# Fitting a nanobody to the helices of ATP synthase subunit delta

A binder at this site has to solve two chemical problems at once. The target's helices present nonpolar side chains such as L40, L47, L64 and V68, but close around them lie polar and charged ones, including N44, R49, R56 and D67. Covering the first group without stranding the second away from water or a partner takes a careful fit.

The target is ATP synthase subunit delta from Winkia, possibly just one domain of it, and the binder is a nanobody of 112 residues. All structures and binding outcomes here come from computation, not experiment.

Target sequence: MRASSAATREAGRKVLKDGVPSAWQQMQDVASDLFSVADLVKQNPGLARALTDPARSAEDKVALAKDVFSEKTHPLAQAILNELVSGRFSSENDLSHALEDIASDGQFYWAASEGKLEQVAQELFNVTQLLQKERELRNALSDSSESRASRRAQLVQTLFAHAVSPQALTLLQRASAYPREGSLLATLRRYAQRASQLRDRKLVTVEAPQELEPAQLERLHNILRNRYGRDVDLNVSIVPSLIGGLRIHTSSHITDGTVRNALARTRERLAG

Starting nanobody: EVQLVESGGGLVQAGGSLRLSCVASGIGASLNAMAWYRQPPGNERDWVATILPNEPYYADSVKGRFTVSRDNAKNTLYLQMNSLEPEDTATYYCWDIKRNIWGQGTLVTVSS

Predicted structure:
């Protein structure tokens, strides 16, 4: 993927990332809808050309994307598509490639929402290892004919549905049907690398007595990012019985001292 | 539910013309974003043309010879095929992009 297309993809990835806190419980739908949009764009070169045409205004391309997809597409998935079509692509195929990449991120966020991101990463690794050793099986899943893409996806279902999570199964089906760089194994290794990257972010869990407003979430996110000196992912749980504001913890250990100071400053500003 | 039915296929000699129709029927059967595909004998389905609300797009192999159009009052998509060549022999399908619905196809045979 060339530099301009990659920059546009990264802008779309940011929209997904920023939307995760609000869509946490809907990540399956977001990921599924992104794959569906990618499929429709792959299947229609005319639509792909219209949505990536540098001579069309961003406003016209967004309007077309909304007209075709908005009735059937989760609002976050639509927002990602709108961001992508507003940017620059080096070729019409790069739109579907960007959608595919972001949809796979969504699959990993869905896994994380169910506490299964590490499990999904391990399942992908195990299948990759199996396919390295089993040449005939690998060849059956790697037939590059587009006419047989659905057959390859069905074969993945038959072989692996009982052995892996739904999130991993979907990614295996995508890798077999639509391999990147012409290789099933390369596509699977790319997924495993991405899952590892997503796991290294600081997960911060916030328990609140009621839902936080978007502005409160943004302030809290900034406080925690500054506090930890690295990117953070917020997971907000509603605990109606909680007394005295917010409870914040990380997976590694208690940090209440410094987080309590940040919360106290926030409380003082709201009172003052 | 929306259904698509193609018609107008047949046998034609090279250099000839043919007009295909695709009628959309059912509740909400308005035409918006539509496409034509073709499947040559023994080959994969190939994109032919797409018509979006504001403009058409064509595959390079048919550009200048084929014209896609629609009549929204009749919910009918058309493909006018001129200067036909034996390589245009295929089953032609219409596709409703928004609904992801295909027709059953109509066979076009171009004899040399």
């Amino acid at each position: 993927m060339r530099a301009s297309s990659a920059a546009t993809r990264e802008a779309g990835r940011k929209v997904l990332k920023d939307g995760v806190p609000s869509a946490w419980q809907q990540m399956q739908d977001v990921a599924s809808d992104l794959f569906s949009v990618a499929d429709l764009v792959k299947q229609n070169p005319g639509l792909a050309r219209a949505l990536t045409d540098p001579a069309r205004s961003a406003e016209d391309k967004v309007a077309l994307a909304k007209d075709v997809f908005s009735e059937k597409t989760h609002p976050l998935a639509q927002a990602i598509l709108n961001e992508l079509v507003s940017g620059r692509f080096s070729s019409e195929n790069d739109l579907s490639h960007a959608l595919e990449d972001i949809a796979s991120d969504g699959q990993f966020y869905w896994a994380a929402s169910e506490g299964k991101l590490e499990q999904v990463a391990q399942e992908l690794f195990n299948v990759t290892q199996l396919l390295q050793k089993e040449r005939e099986l690998r060849n059956a899943l790697s037939d590059s004919s587009e006419s047989r893409a659905s057959r390859r996806a069905q074969l993945v279902q038959t072989l692996f549905a009982h052995a892996v999570s739904p999130q991993a199964l979907t990614l295996l089906q995508r890798a077999s049907a639509y391999p990147r760089e012409g290789s099933l194994l390369a596509t699977l290794r790319r997924y495993a690398q991405r899952a590892s990257q997503l796991r290294d972010r600081k997960l911060v869990t916030v328990e609140a007595p009621q839902e936080l407003e978007p502005a409160q979430l943004e302030r809290l996110h900034n406080i925690l990012r500054n506090r930890y000196g690295r990117d953070v992912d917020l997971n907000v749980s509603i605990v109606p019985s909680l007394i005295g504001g917010l409870r914040i913890h990380t997976s590694s250990h208690i940090t209440d001292g410094t987080v309590r100071n940040a919360l106290a400053r926030t409380r003082e500003r709201l009172a003052g | 539910e929306v259904q698509l039915v193609e018609s107008g296929g047949g046998l034609v000699q090279a250099g000839g013309s043919l007009r295909l129709s695709c009628v959309a029927s059912g509740i909400g059967a308005s035409l918006n974003a539509m496409a034509w595909y073709r499947q040559p004998p023994g080959n994969e389905r190939d994109w032919v043309a797409t018509i979006l609300p504001n403009e058409p797009y064509y595959a390079d192999s048919v550009k200048g010879r084929f014209t896609v159009s629609r009549d929204n009052a009749k919910n009918t998509l058309y493909l006018q095929m001129n200067s036909l060549e034996p390589e245009d022999t295929a089953t032609y399908y219409c596709w409703d992009i928004k609904r992801n619905i295909w027709g059953q196809g109509t066979l076009v045979t171009v004899s040399s």

Residues are numbered sequentially along each chain, not by an antibody scheme. Each variant is built on the best design so far, called the reference, and compared with it. Mutations always refer to the binder.

## 1. I97F

I97F, in CDR3, is expected to hurt binding. The starting isoleucine rests against the target's N44, whereas the phenylalanine variant has no reliably predicted binding pose. A rigid ring may be hard to accommodate in this version of the interface, but there are no new contacts to check that against. The starting design remains the reference.

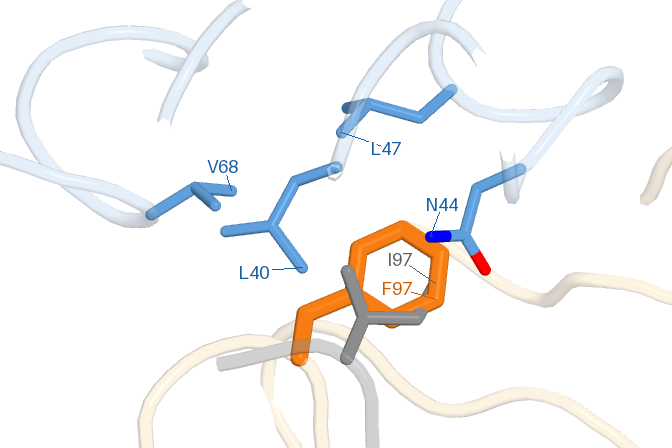
I97F near target L40, N44, L47 and V68, with the old side chain in gray, the new one in orange and target residues in blue. The close-ups each come from a single predicted structure, whose polar contacts are dashed; the text counts only contacts that most of the models share.

## 2. Y57T

By the score, Y57T is inferior to the reference. This CDR2 tyrosine lies across target G46, R49 and A50 and forms a hydrogen bond with target R56. Threonine keeps a hydroxyl but has neither the flat surface nor the reach, which may be why the model cannot place the variant with confidence. Y57 stays.

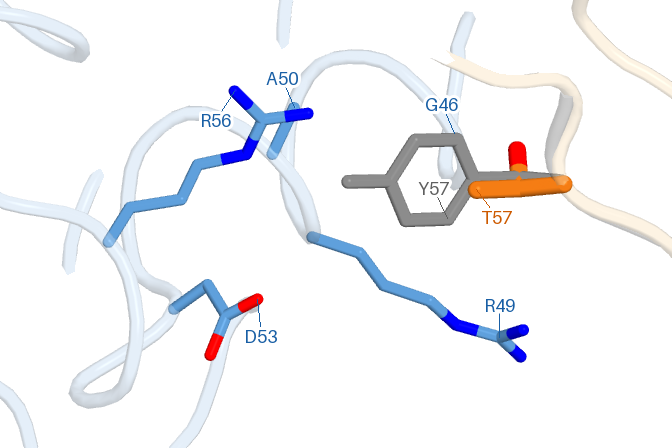
Y57T, overlaid on the reference pose, near target G46, R49, A50 and R56.

## 3. T50E + Y58L

Together, T50E + Y58L are expected to hurt, and both are dropped. In the reference, binder T50 hydrogen-bonds to target N44 and sits against G46, while binder Y58 bonds through its backbone to target R49. The variant yields no dependable pose. A long, charged glutamate could be awkward so close to a helix backbone, but the two CDR2 mutations cannot be judged separately.

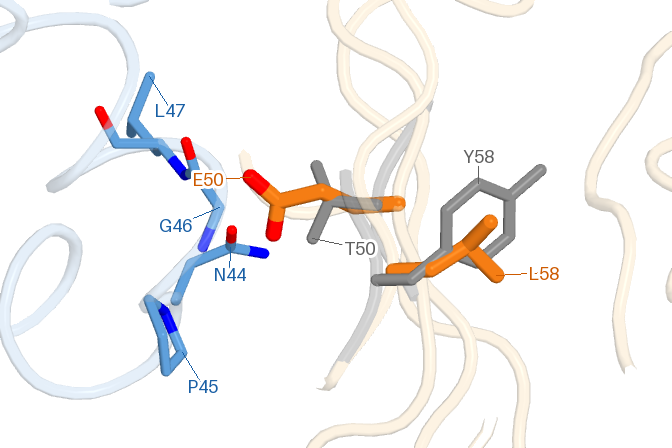
T50E + Y58L, overlaid on the reference pose, with target N44, P45, G46 and L47.

## 4. T50M + L52I

The pair T50M + L52I is inferior by the score. Methionine removes the hydroxyl that binder T50 offers to target N44. Isoleucine changes the branching of binder L52, which only grazes target G46, A50 and L64. Again the pose is uncertain. Both variants that lengthen position 50 fare worse, hinting that it suits a small polar residue, though each carries a second mutation. The reference is unchanged.

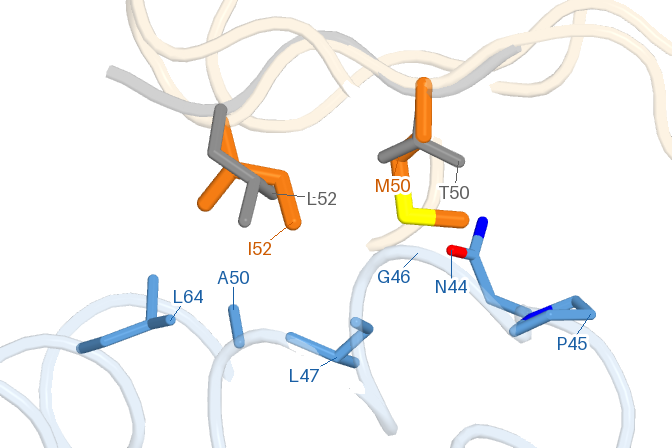
T50M + L52I, overlaid on the reference pose, with target N44, G46, A50 and L64.

## 5. Y57S

Y57S is expected to hurt binding and is not kept. Serine is too short to reproduce the tyrosine's cover over target G46, R49 and A50 or its bond to R56, and no trustworthy pose emerges. As with threonine, a hydroxyl alone appears to be a poor substitute for one held out on a ring.

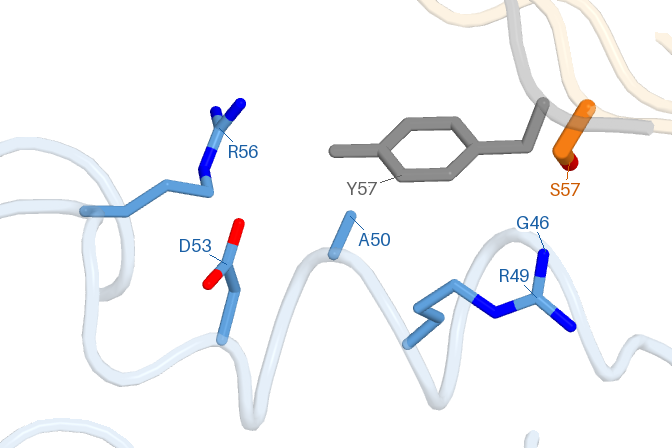
Y57S beside target G46, R49, A50 and R56.

## 6. A33F

A33F, in CDR1, is far superior by the score and becomes the reference. The alanine makes no consistent contact with the target. Phenylalanine reaches target L64, D67 and V68, and covering the nonpolar leucine and valine is the likeliest source of the gain.

Contacts shift elsewhere too. Binder D60 gains a salt bridge with target R49, and binder K98 settles against V68. Binder N32 and E44 lose their hydrogen bonds to target D67 and S145, respectively, and binder E55 loses its salt bridge with R56. The new fit seems to be worth more than those polar links.

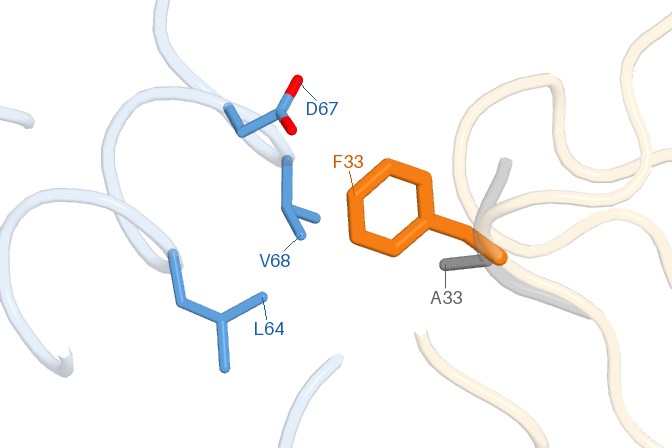
A33F with target L64, D67 and V68.

## 7. Y57N

On the new reference, Y57N is expected to hurt. Asparagine still touches target G46, but the contacts with R49 and A50 and the hydrogen bond to R56 are gone. A small amide apparently cannot cover what the ring does. Farther away, binder E44 moves from target S147 to R148. The tyrosine is retained.

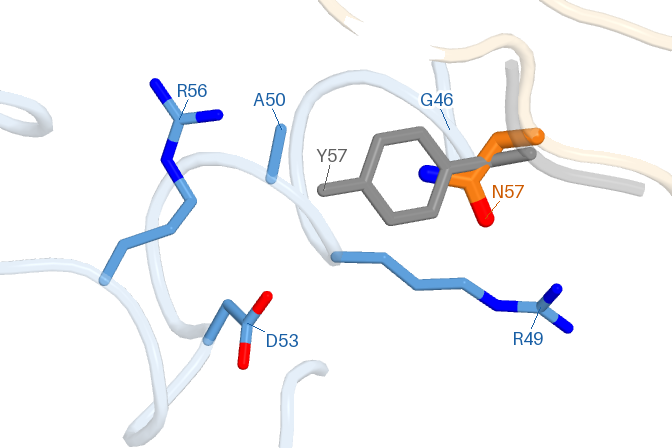
Y57N near target G46, R49, A50 and R56.

## 8. F33T + I97N

The score puts F33T + I97N far below the reference, so neither carries forward. Before the change, binder F33 covers target L64, D67 and V68, and binder I97 touches target L40 and N44. With small polar residues at both positions, the model finds no convincing pose. Stripping nonpolar surface from CDR1 and CDR3 at once is a plausible cause, though each mutation's share is unknown.

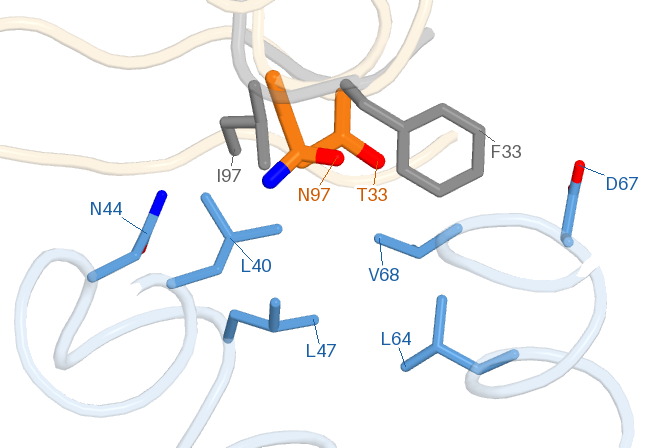
F33T + I97N, overlaid on the reference pose, with target L40, N44, L64, D67 and V68.

## 9. Y57I

Y57I comes out inferior by the score and is set aside. Isoleucine preserves contact with target G46 and A50 but loses both the packing against R49 and the hydrogen bond to R56. Nonpolar bulk therefore seems to do only part of the job. Tyrosine supplies a broad face and a distant polar tip, a combination that threonine, serine, asparagine and isoleucine all lack.

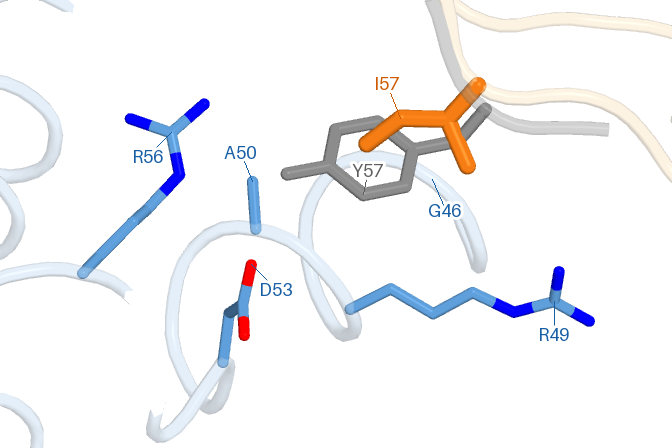
Y57I alongside target G46, R49, A50 and R56.

## 10. F33Y + E55D

F33Y + E55D is expected to help, and the pair enters the reference. Binder Y33 keeps the ring's contacts with target L64, D67 and V68 and adds a hydrogen bond to D67. In CDR2, binder E55 sits near the like-charged target D53, while the shorter D55 forms a salt bridge with target R56. Each change makes chemical sense, but neither is tested alone, so the credit belongs to the pair.

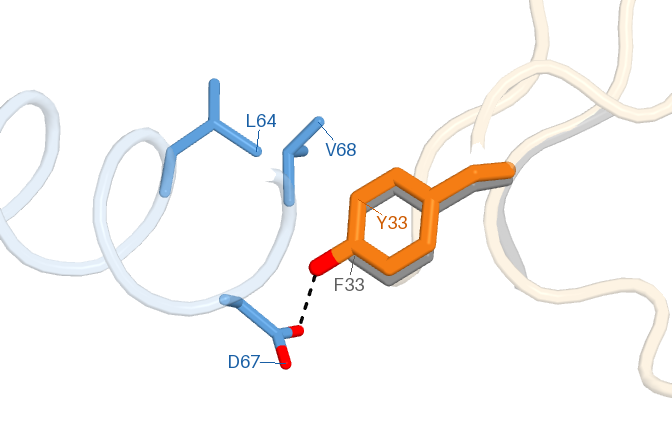
F33Y, from the F33Y + E55D variant, with target L64, D67 and V68.

## 11. I97F

This time I97F is superior by the score, and it is carried forward. Isoleucine touches target L40 and N44. Phenylalanine keeps L40 and trades the polar N44 for L47 and V68, a more natural setting for an aromatic ring. Elsewhere, binder W95 loses contact with target N44, and binder E44 shifts from S147 to R148.

The same mutation is expected to hurt the starting design, from which this background differs only by Y33 and D55. Since Y33 also touches target V68, it may steady the interface in a way that lets F97 fit. That is an inference, but the predicted value of F97 clearly depends on its context.

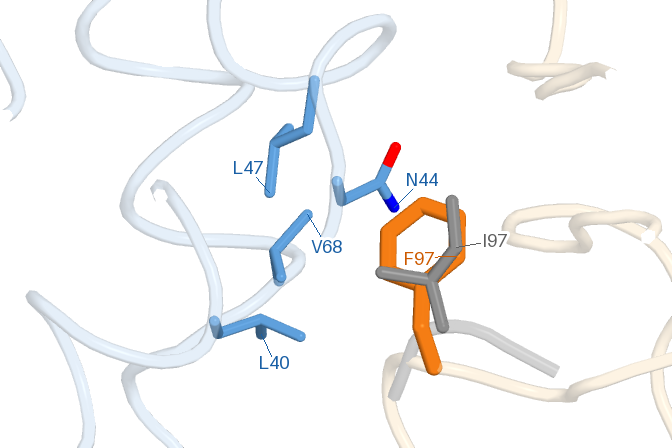
I97F among target L40, N44, L47 and V68.

## 12. K98H

K98H is expected to hurt badly and is not adopted. In the current reference, this CDR3 lysine touches target V68, hydrogen-bonds to the backbone of D67 and forms a salt bridge with its side chain. Histidine keeps the packing and the backbone bond but loses the salt bridge. It is shorter and mostly neutral at physiological pH, so the missing charge pair is the probable cause. Binder W95 regains contact with target N44, which does not compensate.

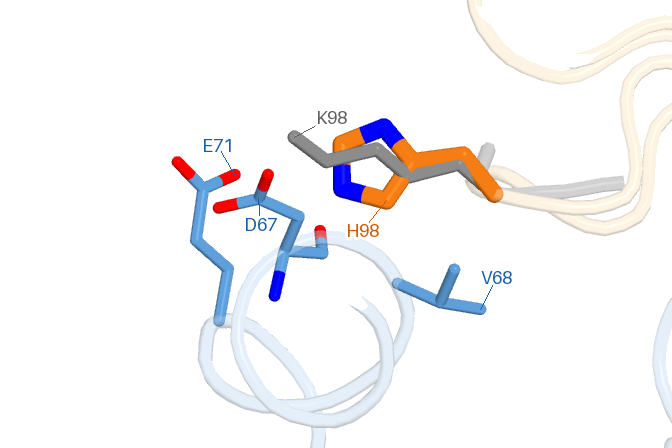
K98H near target D67, V68 and E71.

## 13. R99K

By the score, R99K is about level with the reference, which keeps its arginine. Binder R99 makes a backbone hydrogen bond to target K72, whereas the lysine only brushes that residue. The positive charge is conserved, and the lost bond appears to matter little.

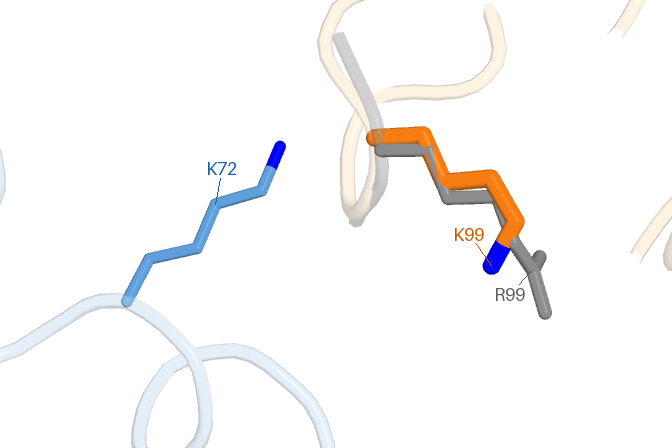
R99K beside target K72.

## 14. P56T

P56T is expected neither to help nor to hurt. Neither proline nor threonine at this CDR2 position makes a lasting contact with the target, which fits the lack of effect even though the adjacent binder residues D55 and Y57 both engage it. The proline stays.

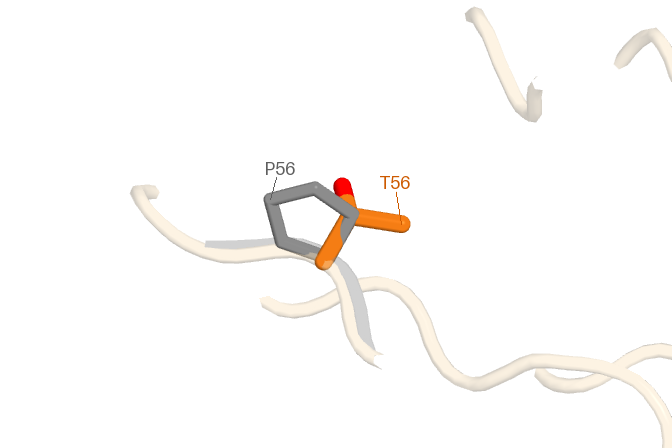
P56T, with no target residue close enough to be drawn.

## What the predictions favor at this site

The best design overall is variant 11, which differs from the start by A33Y + E55D + I97F. It is far superior to the starting nanobody by the score, and its interface is predicted with confidence.

Final nanobody: EVQLVESGGGLVQAGGSLRLSCVASGIGASLNYMAWYRQPPGNERDWVATILPNDPYYADSVKGRFTVSRDNAKNTLYLQMNSLEPEDTATYYCWDFKRNIWGQGTLVTVSS

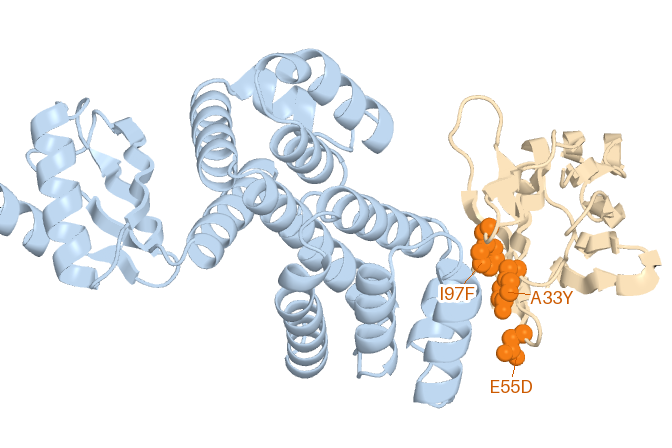
The whole final complex, with the target in pale blue, the binder in pale orange and the side chains that differ from the start as orange spheres.

The predictions favor aromatic cover for the target's nonpolar patch. Binder position 33 wants a ring against L64 and V68, and tyrosine there can also bond to D67. With Y33 and D55 in place, position 97 prefers phenylalanine against target L40, L47 and V68. On the neighboring stretch of helix, position 57 wants tyrosine, spanning target G46, R49 and A50 and reaching R56.

Around those rings, the model favors matched charges: a lysine at binder position 98 for target D67 and, less certainly, an aspartate at 55 for target R56. The small, polar T50 is worth keeping, although it is only changed in pairs. Framework residues Y37, E44 and W47, along with W95 in CDR3, also contact the target but are untested. Binder positions 56 and 99 tolerate the substitutions tried.

The changes to avoid, on these predictions, are smaller side chains at 57, small polar residues at 33 and 97 together, the loss of lysine's charge at 98, and a ring at 97 in the otherwise unchanged starting design.